# A helical minibinder against archaeal arsenate reductase

An acidic, loop-rich surface poses a chemical problem for a binder: its carboxylates and exposed backbone are already well served by water, and any side chain that displaces that water has to compensate for it. The site here was such a surface, on an archaeal arsenate reductase (glutaredoxin). All structures and binding effects described below were predicted by computation rather than measured in a laboratory.

Target sequence: MTTNTTHDRQEPSDDDAESAYALGFVCVQNAGRSQMATAFAERERAKRGLEDVVEITTGGTRPAGSVHDIVVEIMAEADGSGIDLSDRTPREISTAELNACDVVATMGCSTLELDADDVDVRDWALSDPDGADPETARRIRDAVEERVAALFDEVEADLSESA

Starting binder, 76 residues: NNMRRARRRLRLMFARIMYQLQTGRMTEAEAEAFMARAAAALNPEEREVFDRMKRFFLRRYARWLRRQARENGLIQ

Predicted structure:
């Protein structure tokens, strides 16, 4: 029984993830691709009314100190995504956290040792936007957005199947 | 390991029930009957996990009902 480690006395309040469909988005630094994926996933979740059904976690295998400036810039563009990532904080994510997910999308860190029998691991072979010019970074952003939307279509299809 | 797989199976079950209740594909009576059948098949350790997840599930469902009622002007 290992439910007593979060929320102070958490037990229960940590939570809603204990009974949700769990998605993980992971890259090396958690400062570009996985942060964009997380923001798009939060938007898809809200648009589809899935806040009580889907939980989202993210992190990196070697997190940076902050979200990359180019990523903050292109995500905030009003004629693009319009999402402010400047207050997001990269963090390390453990194999145990990822193995607790139903689906994990990896982006440039495909050497993670996850329990393949238990976790649906998707390798989204997307280029790192750090150091990219803005046009290249926008193409990476748009590719991430498309992958996330498709993933949510799959999740809803799975959720619609008989239990 | 067996408990991780059991937790994943139970988590997915509750997520599907929540989704199907919210979209009208399942009634509350059907959900309760399904959860009762699932619980009956569990060993004691799995049942403890199930009971904890059910509490979280019920809290989420009540929160969702309250949100629906507020959006429809039935409560503040």
């Amino acid at each position: 029984m290992t439910t007593n480690t979060t929320h102070d006395r958490q037990e229960p309040s940590d939570d809603d993830a204990e009974s949700a469909y769990a998605l993980g988005f992971v890259c090396v630094q958690n400062a570009g691709r996985s942060q964009m994926a997380t923001a798009f996933a939060e938007r898809e979740r809200a648009k589809r009314g899935l806040e009580d059904v889907v939980e989202i976690t993210t992190g990196g295998t070697r997190p940076a100190g902050s979200v990359h400036d180019i990523v903050v810039e292109i995500m905030a563009e009003a004629d693009g995504s319009g999402i402010d990532l400047s207050d997001r904080t990269p963090r390390e994510i453990s194999t145990a956290e990822l193995n607790a997910c139903d689906v994990v999308a990896t982006m440039g860190c495909s050497t993670l040792e996850l329990d393949a029998d238990d976790v649906d691991v998707r390798d989204w072979a997307l280029s790192d936007p750090d150091g990219a010019d803005p046009e290249t970074a926008r193409r990476i952003r748009d590719a991430v957005e498309e992958r996330v939307a498709a993933l949510f279509d799959e999740v809803e299809a799975d959720l619609s199947e008989s239990a | 390991n067996n408990m991780r797989r059991a937790r994943r199976r139970l988590r997915l079950m509750f997520a599907r029930i929540m989704y199907q209740l919210q979209t009208g594909r399942m009634t509350e009576a059907e959900a309760e009957a399904f959860m009762a059948r699932a619980a009956a098949a569990l060993n004691p350790e799995e049942r403890e996990v199930f009971d904890r997840m059910k509490r979280f599930f019920l809290r989420r469902y009540a929160r969702w009902l309250r949100r629906q009622a507020r959006e429809n002007g039935l409560i503040q």

Each candidate carried one mutation and was compared with the parent sequence, meaning the best design up to that point.

## Aromatic side chains on helices 1 and 3

Y19G, in binder helix 1, gave much lower predicted affinity. The tyrosine had rested against target L50, V53, E156, L159 and S160 and hydrogen-bonded to E156. With glycine, the binder could not be placed reliably on the target. Losing the ring and its hydroxyl probably mattered, and glycine may also have loosened the helix.

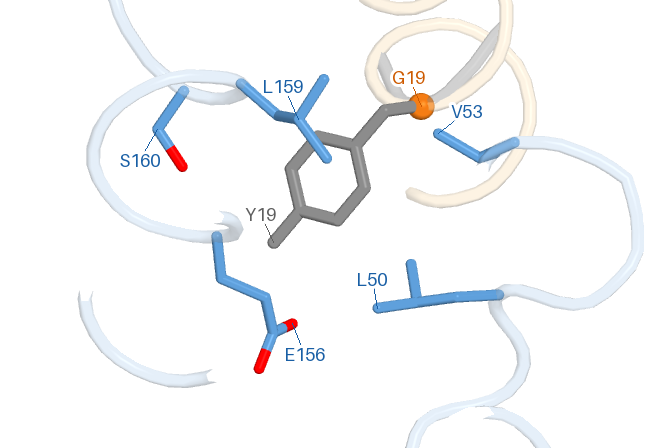
Y19G laid onto the parent's pose, with the old side chain in gray, the new residue in orange and target L50, V53, E156, L159 and S160 in blue. Dashes in these pictures mark polar contacts in a single prediction; the text counts only contacts that most of the models share.

With F56L, in helix 3, predicted affinity stayed about the same, and the parent sequence was retained. Phenylalanine had touched target P12, D15 and E18, while leucine reached only D15 and E18. The ring and its contact with P12 therefore seemed to contribute little.

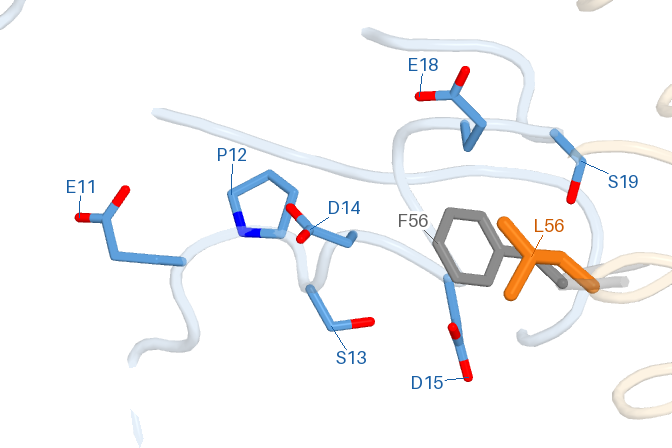
F56L beside target P12, D15, E18 and S19.

## Arginines along helix 1

Predicted affinity was lower with R11M. The arginine had lain along target E18, S19 and A20, hydrogen-bonded to the A100 backbone and formed a salt bridge with D102. Methionine, flexible but uncharged, kept only the E18 contact. A new hydrogen bond from binder R8 to the target N99 backbone apparently did not make up the difference.

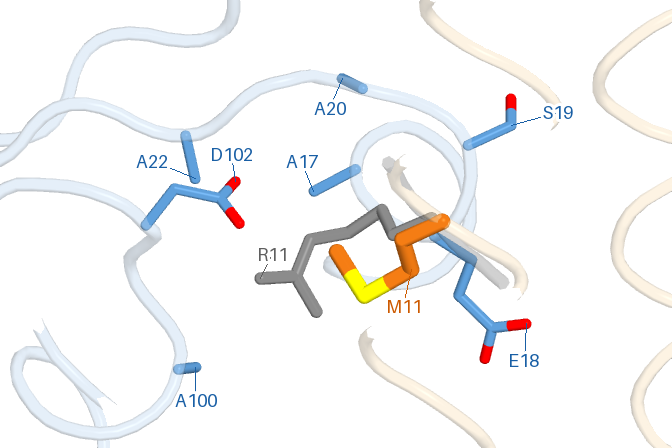
R11M with target E18, S19, A20, A100 and D102.

R11Y lowered predicted affinity sharply. Tyrosine preserved the contacts with target E18, S19 and A20 and the bond to the A100 backbone, but met D102 without a salt bridge. Binder F14 also lost its contact with target S19. Filling the same space seemed a poor substitute for carrying the charge.

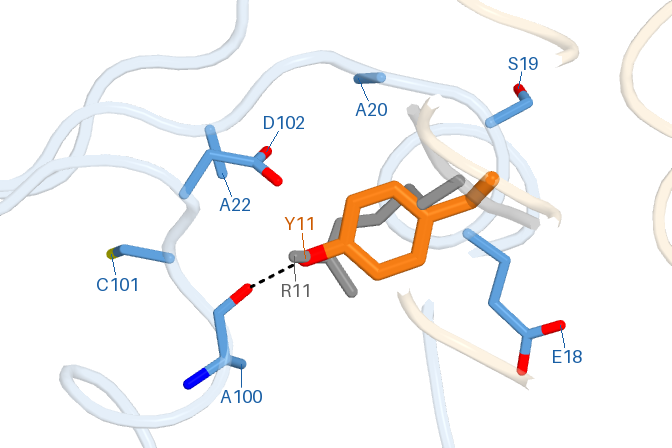
R11Y among target E18, S19, A20, A100 and D102.

For R11E, predicted affinity was much lower. No dependable bound arrangement emerged, so the new contacts were unknown. Repulsion was a likely cause, since an acid replaced the side chain that had paired with target D102.

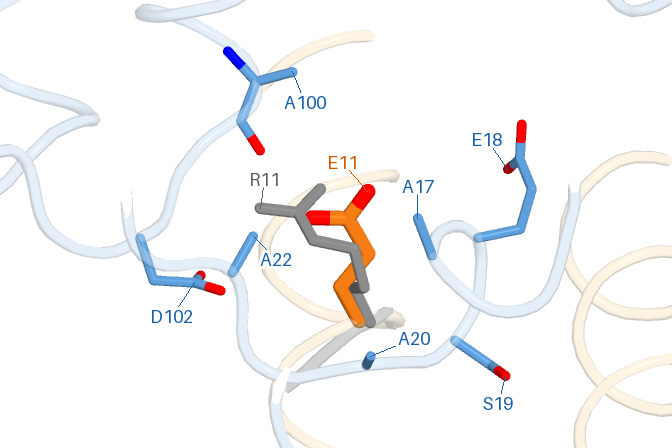
R11E laid onto the parent's pose, near target E18, A100 and D102.

Further along the helix, R16Y made predicted affinity far lower. The arginine had engaged target D158 through both a salt bridge and a backbone hydrogen bond, while leaning on L159. The candidate's placement was uncertain, but a neutral tyrosine could not have reproduced that charge pairing.

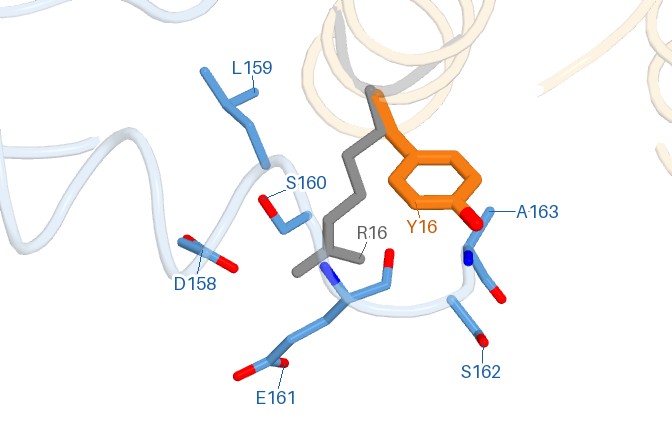
R16Y superimposed on the parent's pose, beside target D158, L159 and E161.

The R16F candidate also had much lower predicted affinity, and its modelled complex was unreliable. Phenylalanine offered neither a charge nor a side-chain hydrogen-bond donor to target D158, which plausibly explained the drop. The starting design remained the parent sequence.

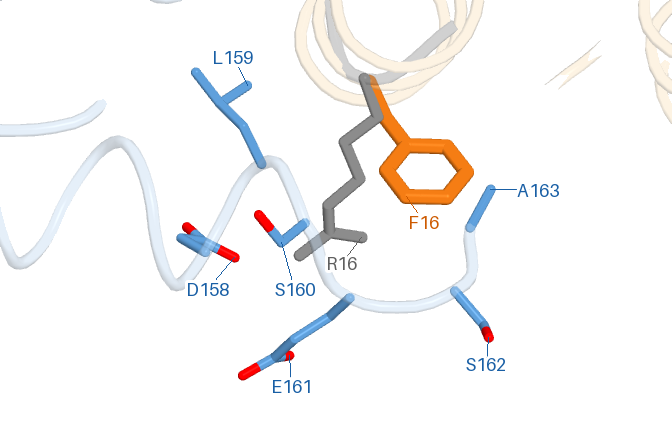
R16F laid onto the parent's pose, with target residues D158 through A163.

## The target-facing sides of helices 1 and 2

M18A gave higher predicted affinity and was carried forward. Methionine had pressed against target D52 and V53, whereas alanine only grazed V53. Binder M13 now reached target A163, and binder R16 gained contact with E161 and a hydrogen bond to the S162 backbone. Meanwhile, binder Y19 lost target V53, and binder M53 lost target E18. The smaller side chain may have let helix 1 settle more closely against the target's C-terminal tail.

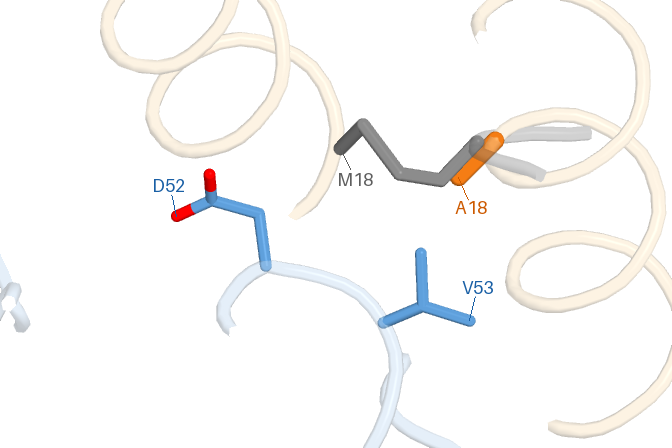
M18A opposite target D52 and V53.

On this new parent sequence, R11T lowered predicted affinity. Threonine touched target S19 and hydrogen-bonded to the E18 backbone, but the arginine's links to A100 and D102 were gone. A short, neutral side chain appeared unable to span these separate stretches of the target.

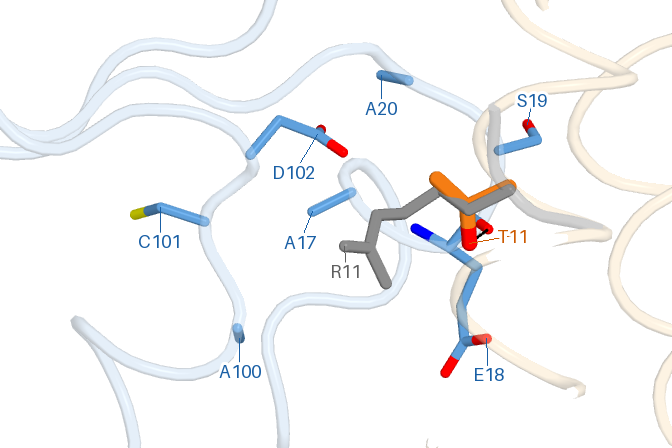
R11T with target E18, S19, A100 and D102.

Predicted affinity was higher with F34I, in helix 2, and the mutation joined the parent sequence. The ring had sat against target A163, which isoleucine only brushed in this model. Elsewhere, binder M53 regained target E18, and binder R60 hydrogen-bonded to the target D16 backbone. The local contact did not explain the gain, though a shift in how the binder's helices fitted together might have contributed.

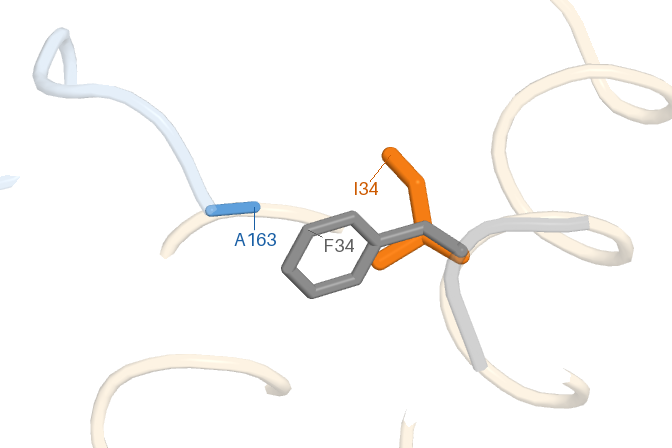
F34I next to target A163.

F14R, in helix 1, resulted in much lower predicted affinity. Arginine kept the phenylalanine's contact with target S19 and added hydrogen bonds to the E18 and S19 backbones. However, binder R52 lost its salt bridge to target E18, binder F56 its contact with D15, and binder R60 its bond to the D16 backbone. The local gains seemed to come at the expense of helix 3's hold on the same target loop.

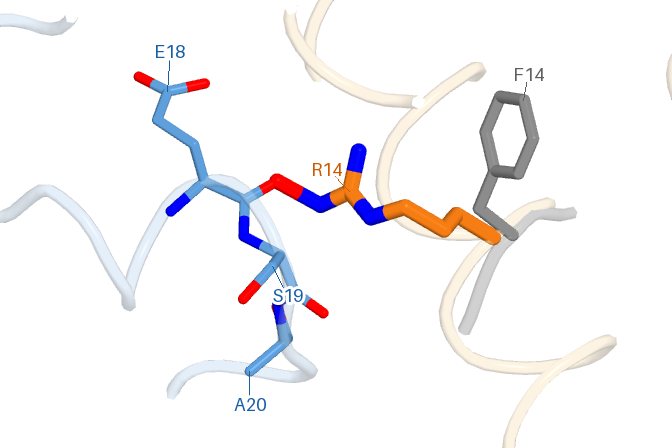
F14R against target E18, S19 and A20.

Tried again with M18A and F34I in place, R16F left predicted affinity far lower than the parent's. The ring lay against target L159, E161, S162 and A163, but the salt bridges to D158 and E161 and the backbone bonds to D158 and S162 disappeared. Binder Y19 gained a hydrogen bond to target S160, while binder Q20 lost one to the E161 backbone. As with the earlier aromatic replacements, surface contact apparently could not stand in for arginine's polar interactions.

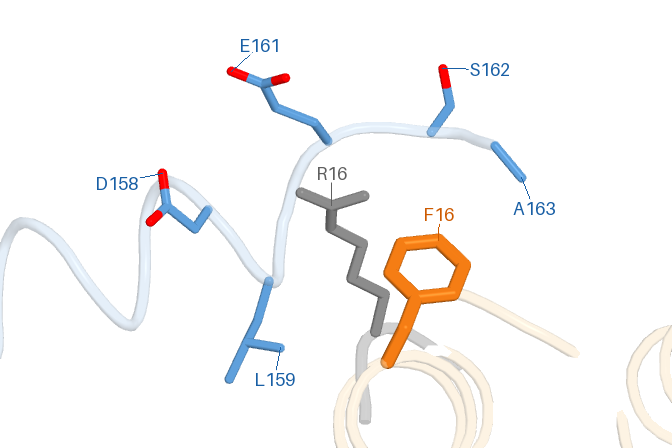
R16F with target D158, L159, E161, S162 and A163.

## Helix 3 and the target's N-terminal loop

R59K left predicted affinity essentially unchanged and was not kept. Arginine had only skimmed target D16, and lysine made no persistent contact, although binder R63 gained a salt bridge to D16. A swap that preserved charge at the rim of the interface seemed to matter little.

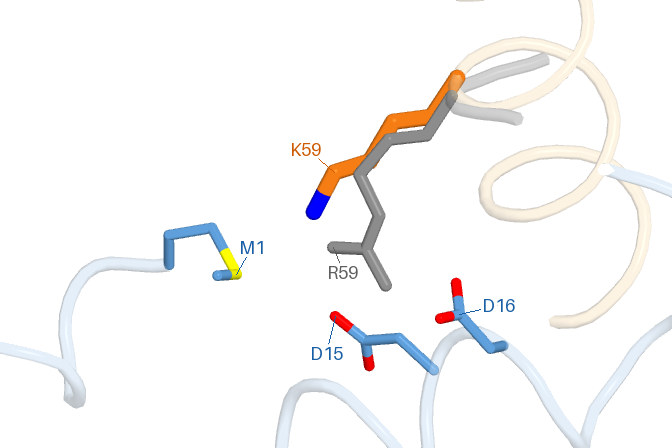
R59K with target M1, D15 and D16.

The F56D candidate had higher predicted affinity and became the parent sequence. Phenylalanine had by then been touching only target D15. Aspartate instead sat against E18 and S19, hydrogen-bonding to both the side chain and the backbone of S19. The backbone of binder F57 also bonded to S19, and binder R52 and M53 exchanged their contacts with target E18 for A17. Binder R60 lost its bond to the target D16 backbone. Well-placed hydrogen bonds probably outweighed the cost of bringing an acid up to an acidic loop.

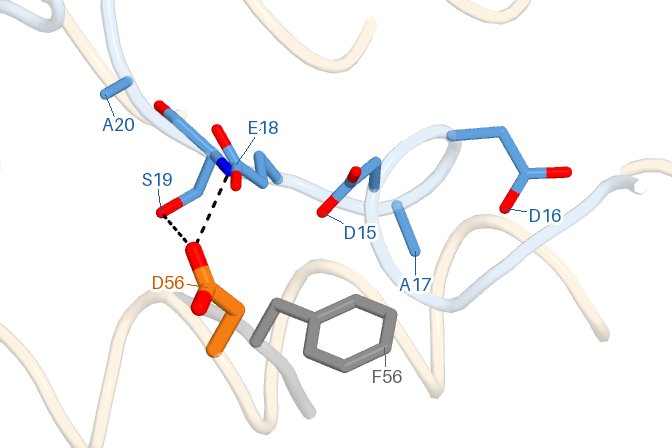
F56D along target residues D15 through A20.

Reversing that charge with D56R lowered predicted affinity. Arginine formed a salt bridge with target D15 but gave up the hydrogen bonds to S19. Binder R52 and M53 moved from target A17 back to E18, and target S19 gained contact with binder M53 while losing F14. This suggested that bonding to S19 was worth more here than simply complementing the loop's charge.

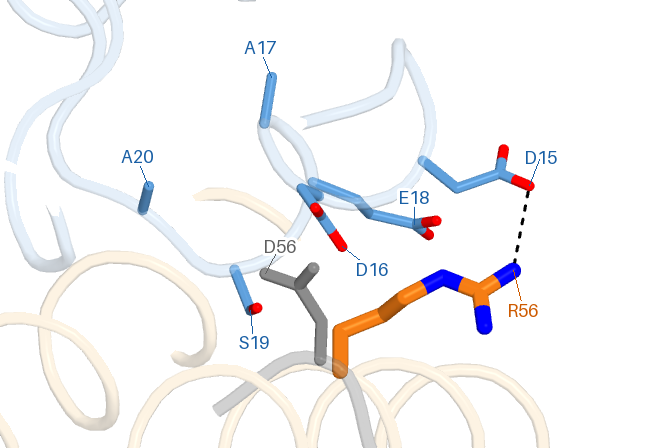
D56R beside target D15, A17, E18 and S19.

## Helix 1 and the loop that follows it

Predicted affinity was about level with the parent's after R8H, so arginine stayed. It had formed a salt bridge with target D102 and lain against D118, bonding to that residue's backbone. Histidine touched A100 and D118 and bonded to the N99 backbone, while binder R11 gained a bond to the target A20 backbone. These replacements may have offset the lost salt bridge.

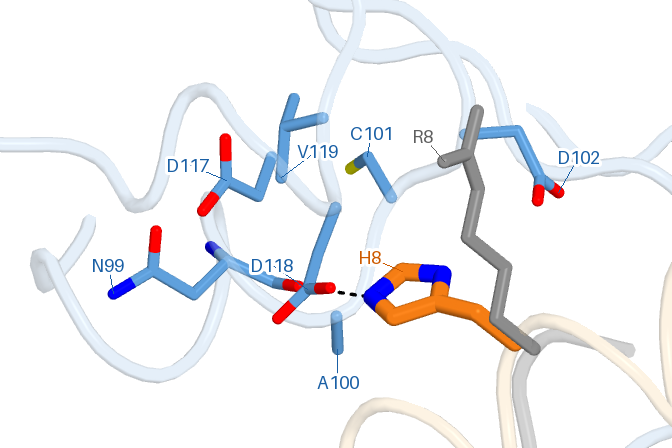
R8H among target N99, A100, D102 and D118.

R25Q, in the binder loop after helix 1, made no appreciable difference to predicted affinity and was not carried forward. The arginine's hydrogen bond to target S160 gave way to a glancing contact, and binder R52 lost target A17. Neither interaction appeared essential.

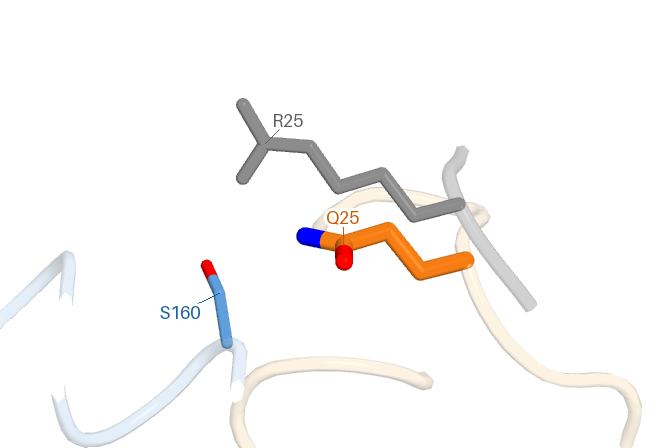
R25Q near target S160.

When R11Y was repeated on the updated parent sequence, predicted affinity was again much lower. Tyrosine touched only target S19, losing the arginine's interactions with A20, A100 and D102. Binder R8 gained a bond to the target C101 backbone, but binder R52 and M53 lost target A17, and binder R60 no longer rested against E55. Every replacement at position 11 had removed the positive charge, the likeliest shared cause of the losses.

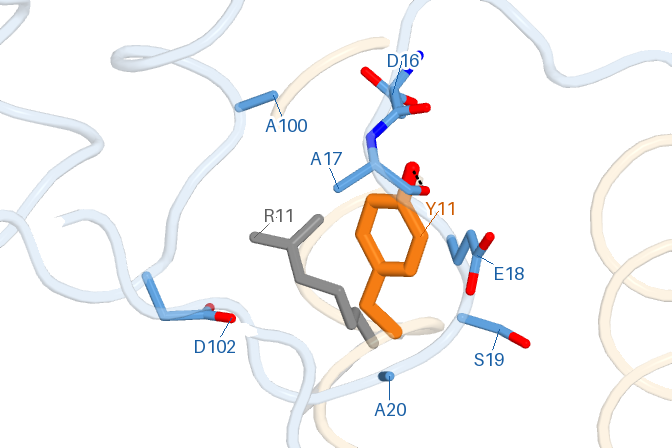
R11Y with target A17, S19, A20, A100 and D102.

## The whole interface

The best design combined M18A, F34I and F56D. Its predicted affinity was much higher than that of the starting binder, and its interface was modelled with confidence.

Final sequence: NNMRRARRRLRLMFARIAYQLQTGRMTEAEAEAIMARAAAALNPEEREVFDRMKRDFLRRYARWLRRQARENGLIQ

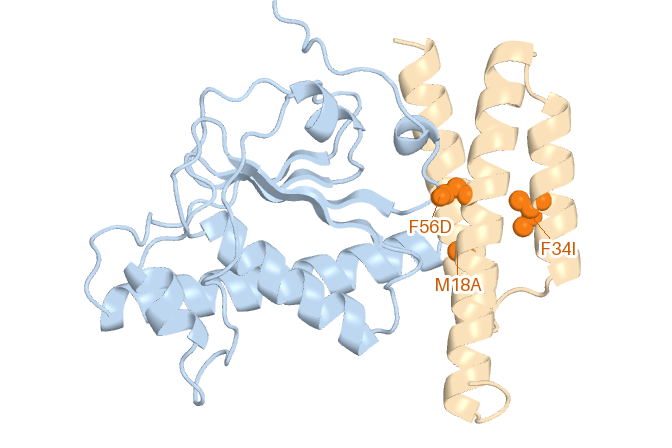
The final complex, with the target in pale blue, the binder in pale orange and the side chains changed by M18A, F34I and F56D as orange spheres.

The predictions favored a binder anchored through helix 1. They called for arginine at position 11 to reach target A100 and D102, and arginine at 16 to pair with target D158 and E161. Tyrosine at 19, against target L50, E156 and L159, and phenylalanine at 14, beside target S19, also looked important, although each was compared with only one alternative. Around these anchors, the models preferred a small alanine at 18, isoleucine over phenylalanine at 34, and an aspartate at 56 that accepted hydrogen bonds from target S19. Binder positions 8, 25 and 59 tolerated the polar replacements tried.

The changes to avoid, by these predictions, were neutral or acidic residues at 11, aromatics at 16, glycine at 19, and arginine at 14 or in place of the aspartate at 56. Acidic as the target was, positive charge was favored only at particular positions.